# Side-chain requirements of a minibinder against an ArpU family regulator

The target was an ArpU family transcriptional regulator from Lactobacillaceae.

Target sequence: MRDENDFILRQIRAFAEGLGYILSHGKGGQSEAEIVFPEKQEQKLPYQNELQGLIDKKRYADAAKRLLSLQYAMTEAQFMKLGIWSYSELNEYSDDQLVEGNFSKQSIITGLNQLKALREK

Starting minibinder: SREELLKEAKEYVDEIIKFVSEEYKPFHRNARKQLNYFSEEVLELAIPILEKVKIEAAINYLIKQLLKEEEEKEAKKTGTKPKNN

Binding was never measured; all structures and outcomes described here were computed predictions.

## Helix 3 and the adjoining loop

The Q65E/E69Q edits were predicted to leave affinity about unchanged, so the starting design remained the current lead. Binder Q65 had hydrogen-bonded to target K116, and binder E69 had formed a backbone hydrogen bond with target R119. E65 found no lasting partner and Q69 only grazed target E120, suggesting that these bonds were dispensable.

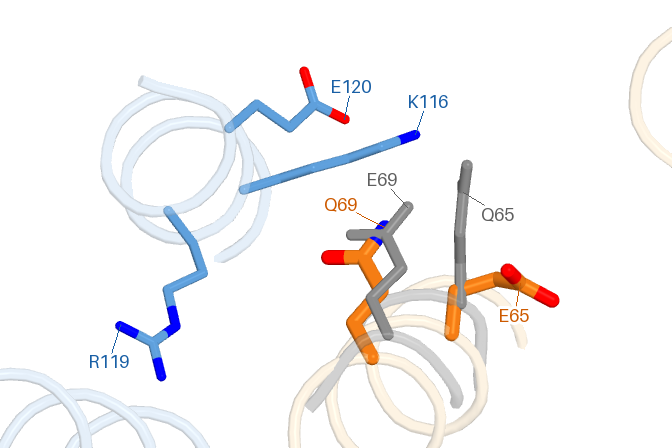
Q65E/E69Q near target K116, R119 and E120, with old side chains in gray, new ones in orange and target residues in blue. Here and below, any dashes link polar atoms that lie close in one sampled model; the text goes by what most predictions agree on, which may be fewer bonds.

The E56S/I59N mutant was predicted to be severely detrimental. Binder E56 had formed a salt bridge with target K105, while binder I59 had nestled against target N91, K105, I108 and I109. The mutant could not be placed reliably. Putting a polar amide against two isoleucines was a plausible cause, although the loss of the glutamate may have contributed.

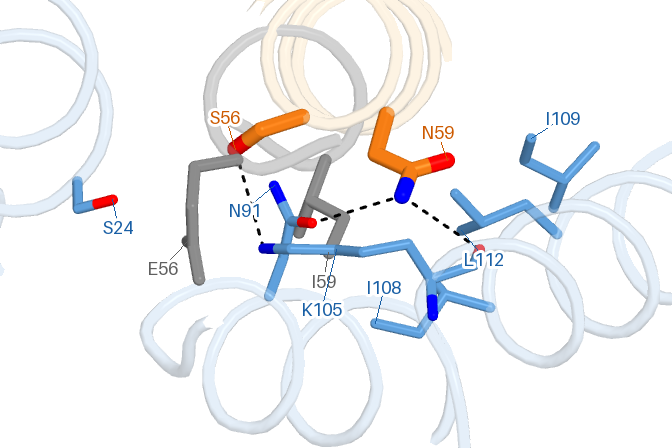
E56S/I59N with target N91, K105, I108 and I109.

Computed binding was essentially unaltered for V42F/E70L. Binder position 42 moved from target N5 to Q11 and I12, while binder position 70 exchanged its contact with target M80 and salt bridge to R119 for packing against K81. The binder settled differently, and its F38 left target I8 and I12, so gains and losses may have cancelled.

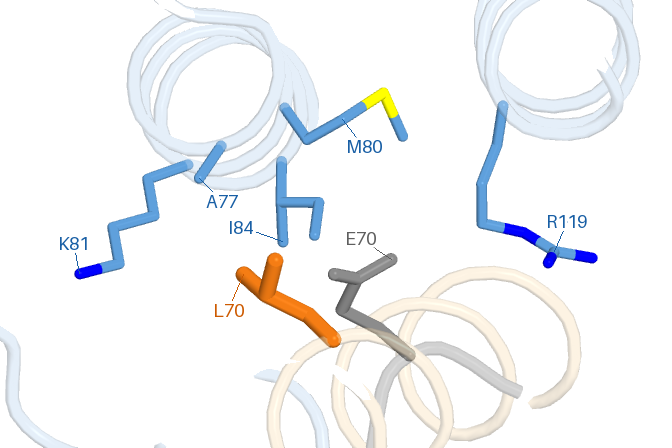
E70L with target M80, K81 and R119.

With L50V/E69D in place, the modelled binder appeared to match the current lead. Binder L50 had only brushed target A16, and valine made no persistent contact. Binder D69 formed a salt bridge with target R119 in place of the backbone hydrogen bond, without evident net benefit.

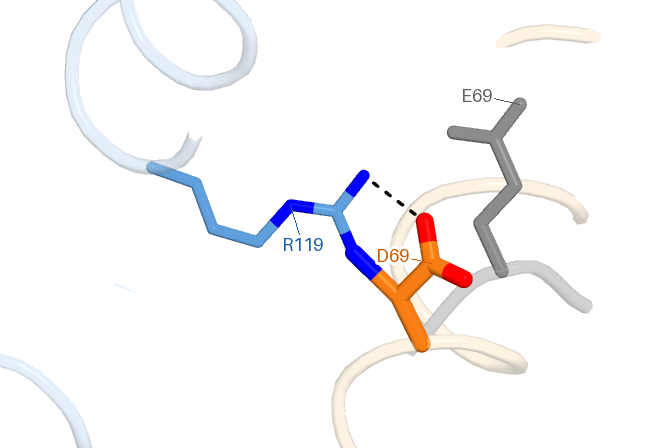
E69D beside target R119.

The F38I/L66F edits severely compromised predicted affinity. Binder F38, in the loop before helix 3, had rested on target I8 and I12, and binder L66 had lain against target I84, L112 and K116. No reliable complex emerged, so the damage could not be assigned to either the smaller, branched loop residue or the bulkier ring at 66.

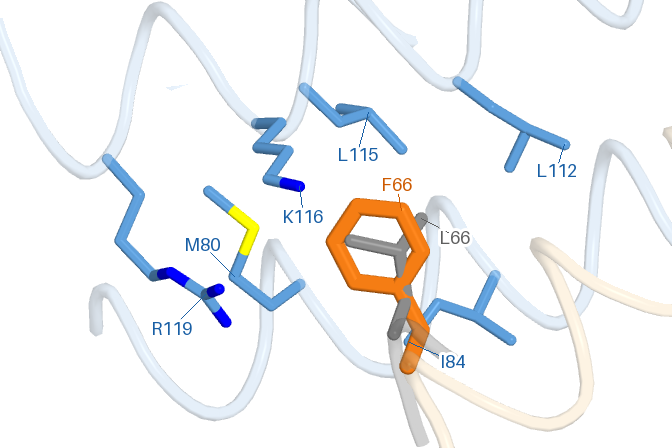
L66F with target I84, L112 and K116.

The L50F/E56Q mutant was computed to be beneficial and became the current lead. Where binder L50 had hardly reached target A16, phenylalanine engaged target I12 and F15. Binder Q56 replaced the salt bridge to target K105 with hydrogen bonds to both N91 and K105, as suits an amide that can donate and accept. Either the added hydrophobic contact or the new polar pairing could have supplied the gain.

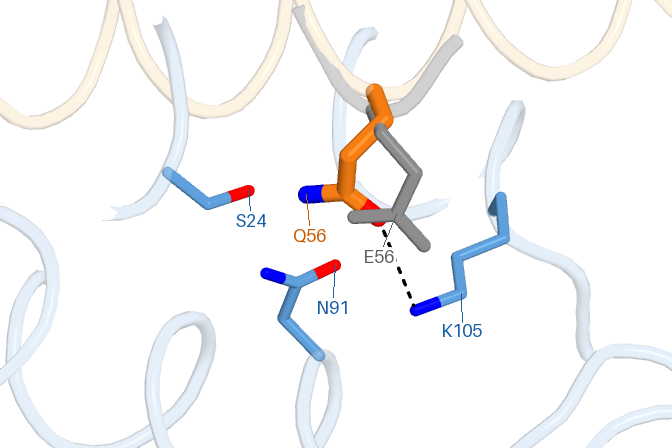
E56Q with target S24, N91 and K105.

Tighter binding was computed for A46I/A58E/L67K, and all three edits were carried forward. Binder A46 had scarcely reached target L9 and I12, whereas the larger isoleucine sat against I12. Binder E58 kept the contact with target I109, and binder K67 added target I35 while retaining I84. Binder H28 also met target L19. Better filling at position 46 was a reasonable explanation, though it was not tested alone.

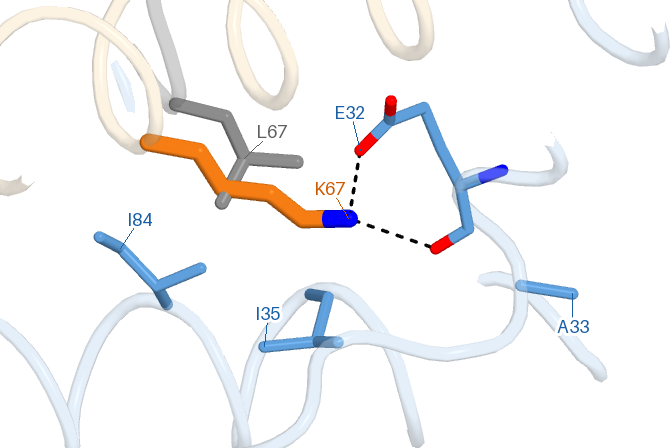
L67K with target I35 and I84.

With I49E/L66F in place, the binder was predicted to underperform the current lead. Binder I49 had covered target R13 and A16, but glutamate held neither, despite the arginine's opposite charge. Binder F66 kept the leucine's partners and added target R119, while binder I63 lost target L112 and binder E70 lost target M80. The ring may have crowded its neighbours, consistent with the earlier L66F mutant, although the loss at 49 could also account for the result.

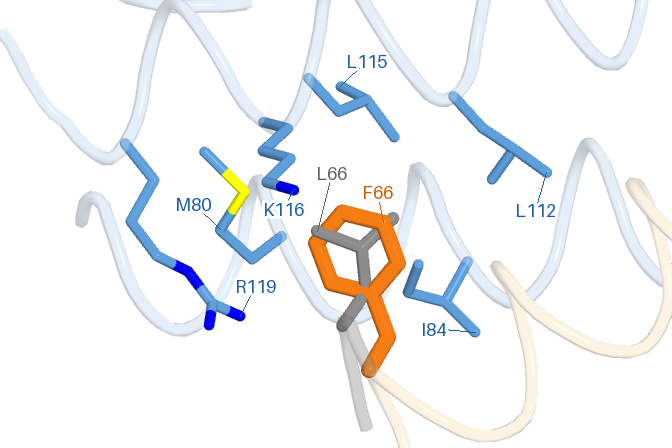
L66F with target I84, L112, L115, K116 and R119.

The F38I/E58Q edits sharply reduced predicted affinity. Binder position 38 only skimmed target I12 before and after, while binder Q58 left target I109 for L112 and a hydrogen bond to N113. The binder was repositioned, and its Q56 lost the hydrogen bonds to target N91 and K105. F38I had again accompanied a large loss, which its sparse contacts did not explain; an effect on loop shape was possible.

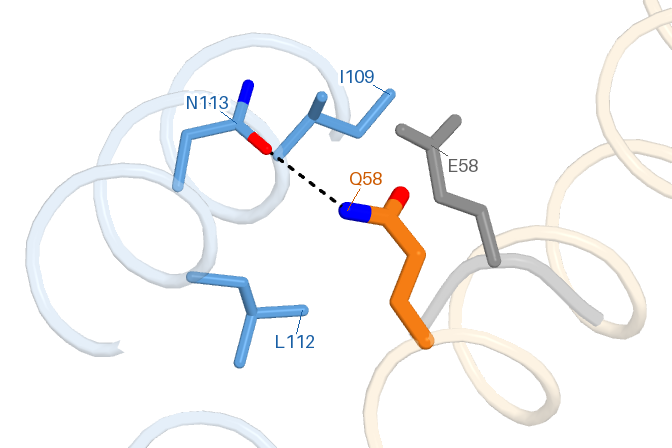
E58Q with target I109, L112 and N113.

The L45G/E58N mutant was inconsequential in the prediction and was not retained. Glycine removed the contact between binder L45 and target L9, while binder N58 stayed against target I109. The L9 contact therefore seemed expendable, and position 58 appeared not to need a negative charge.

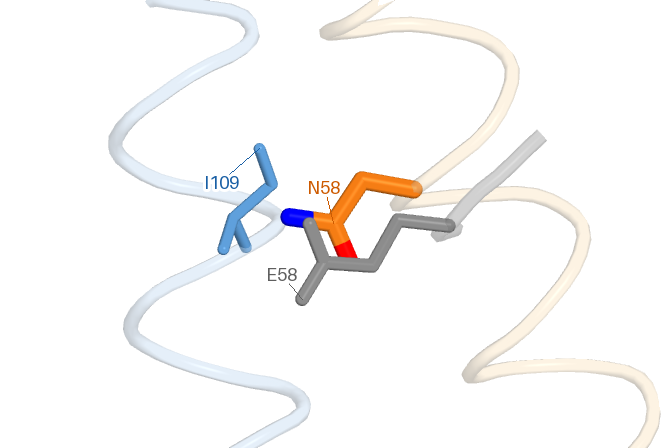
E58N beside target I109.

## Contacts along the target's N-terminal region

Much weaker binding was computed for Y24I/F38L/A57V. In helix 2, binder Y24 had spanned target I22 and G26, but isoleucine reached only I22. Binder L38 met target I8, and binder V57 kept the alanine's contact with target L23. The binder changed its seating, separating its H28, V42 and L45 from target L19, I12 and L9, respectively. Losing either aromatic ring could have been responsible, and extra bulk at 57 was not excluded.

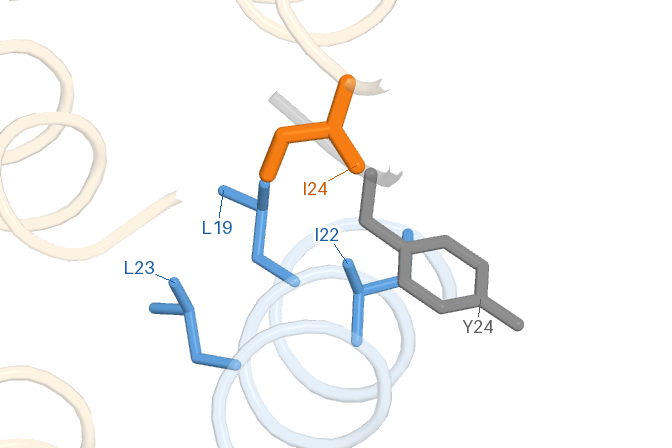
Y24I with target L19, I22 and L23, the old binder superimposed on the new pose.

Carrying V53Y/L62V/K73Q, the modelled binder fell short of the current lead. Binder V53 had sat over target G20; tyrosine extended to target E17, Y21 and S24 and hydrogen-bonded to E17. Binder V62 still touched target I109 and L112, while K73Q removed both a salt bridge to target E76 and a like-charge approach to R119. Binder I46 and I63 lost target I12 and S88, respectively, so the tyrosine may have gained its contacts at the expense of packing elsewhere.

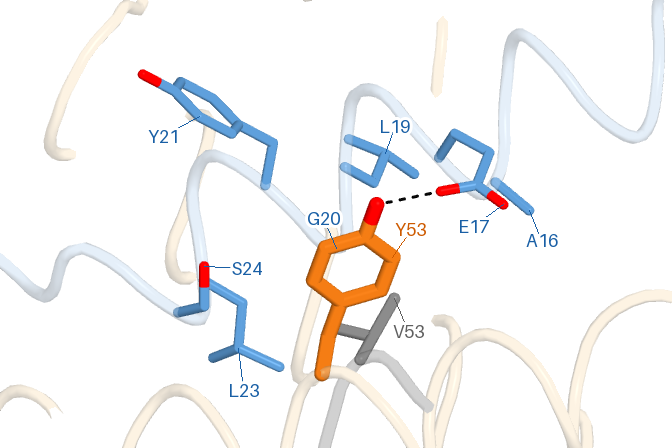
V53Y with target E17, G20, Y21 and S24.

The F50L/V53I edits boosted predicted affinity, and this mutant became the current lead. Binder F50 had contacted target F15, A16 and L19, whereas the restored leucine only grazed F15 and L19. Binder position 53 moved from target G20 onto A16 and L19, and binder F27, L35 and V42 gained target G18, F15 and I8, respectively. Isoleucine apparently took over part of the ring's hydrophobic surface, perhaps letting helix 2 settle closer. The reversal also showed that F50 was unnecessary in this background.

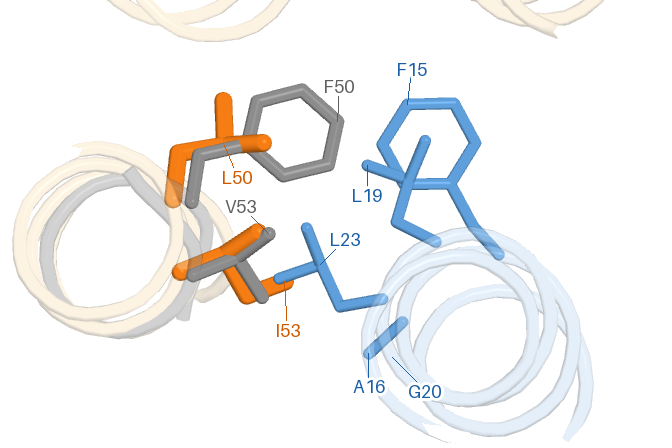
F50L/V53I with target F15, A16, L19 and G20.

## Helix 2 and the flanks of helix 3

The predicted effect of K64R/K67L was negligible. Binder K64 had lightly touched target G28, and arginine found no stable partner. Binder L67 kept the lysine's contact with target I84 and added I35. Lysine's aliphatic stem and leucine seemed to serve similarly here, and the current lead was kept.

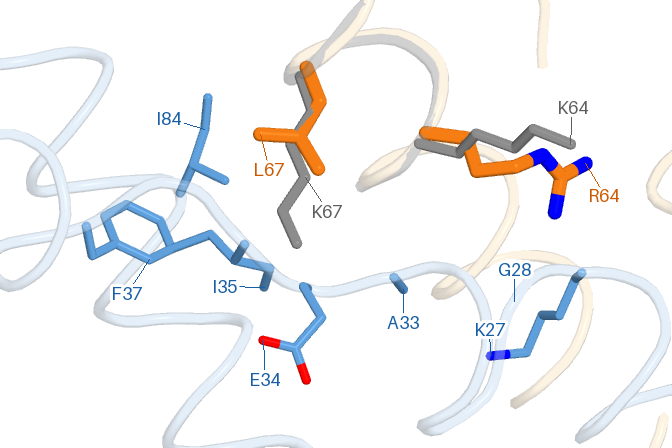
K64R/K67L with target G28, I35 and I84.

Binding was likewise computed to be about unchanged for S21P/K67L, which was not adopted. Binder loop position 21 made no regular contact as serine or proline, and binder L67 again lay against target I84, although binder Y24 lost target G26. Together, the two reversions suggested that L67K had contributed little to the gain it originally accompanied.

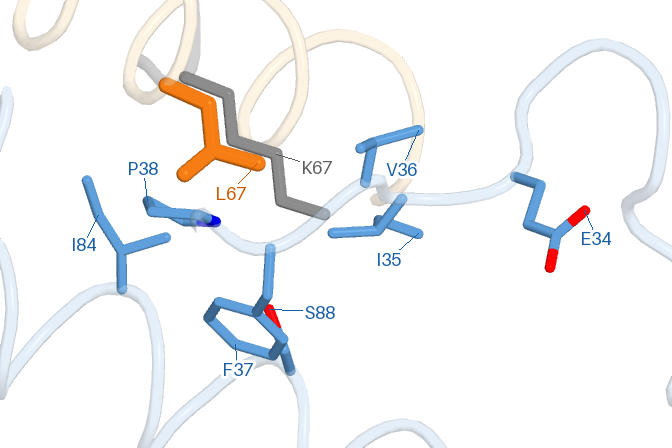
K67L with target I35, F37 and I84.

With F27A/Q34I/K52R in place, the binder was expected to bind less well than the current lead. Binder F27 had covered target G18, L19 and I22, but alanine retained only I22, and the neighbouring binder H28 lost target L19 and I22. Binder I34 engaged target F15 more fully than glutamine had, while binder position 52 remained without a partner. Removal of the ring from this hydrophobic surface was the likeliest cause.

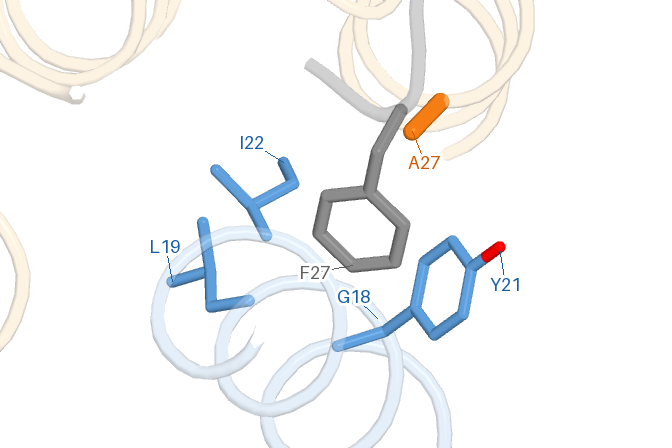
F27A with target G18, L19 and I22.

The L35Y/Q56N/E70W edits greatly weakened predicted affinity. Binder Y35 lost the leucine's contact with target F15. Binder N56, a methylene shorter than glutamine, no longer hydrogen-bonded to target N91 and K105. Binder W70 traded the salt bridge with target R119 for packing against E76, A77 and M80. Because that bridge had been lost without net cost in V42F/E70L, suspicion fell more on positions 35 and 56, or on the bulk of tryptophan.

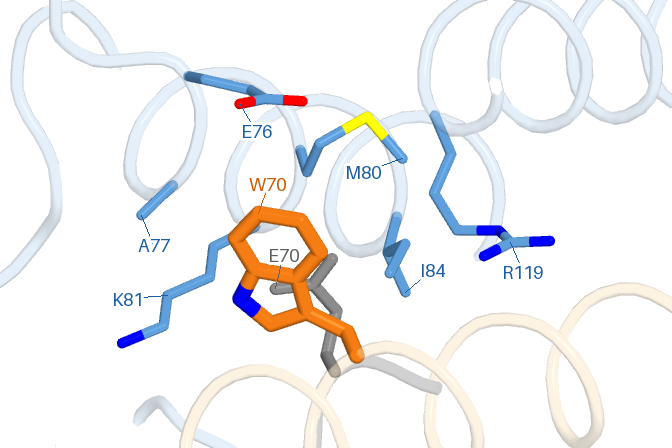
E70W with target E76, A77, M80 and R119.

## The interface as a whole

The best design was the one obtained with F50L/V53I. It differed from the start by A46I/V53I/E56Q/A58E/L67K, had a confidently modelled interface and was predicted to be far better than the starting design.

Final sequence: SREELLKEAKEYVDEIIKFVSEEYKPFHRNARKQLNYFSEEVLELIIPILEKIKIQAEINYLIKQLKKEEEEKEAKKTGTKPKNN

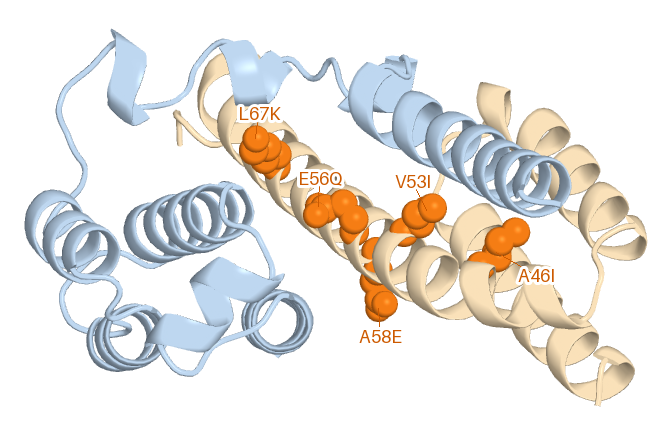
The final complex, with the target in pale blue, the binder in pale orange and side chains that differ from the start as orange spheres.

The predictions favored a binder that covered two largely hydrophobic surfaces. On the first, binder I46 and I53 lay along target I12, F15, A16 and L19, with binder L35 on target F15 and the aromatic binder Y24 and F27 around target I22. On the second, the aliphatic binder I59, L62, I63 and L66 covered target I84, I108, I109, L112 and L115. Beside them, glutamine at binder position 56 was long enough to hydrogen-bond to both target N91 and K105.

The predictions also favored keeping binder F38, which finally rested on target F15; every mutant that replaced it fared far worse. They disfavored mutants with aromatic bulk at binder position 53 or 66, polar residues at 49 or 59, shorter side chains at 56, or no ring at 24 or 27. Since edits always came in groups, these assignments remained inferences. Binder positions 21, 45, 64, 65, 67 and 69 tolerated the replacements tried, and well-fitted hydrophobic side chains appeared to matter more than salt bridges to target R119.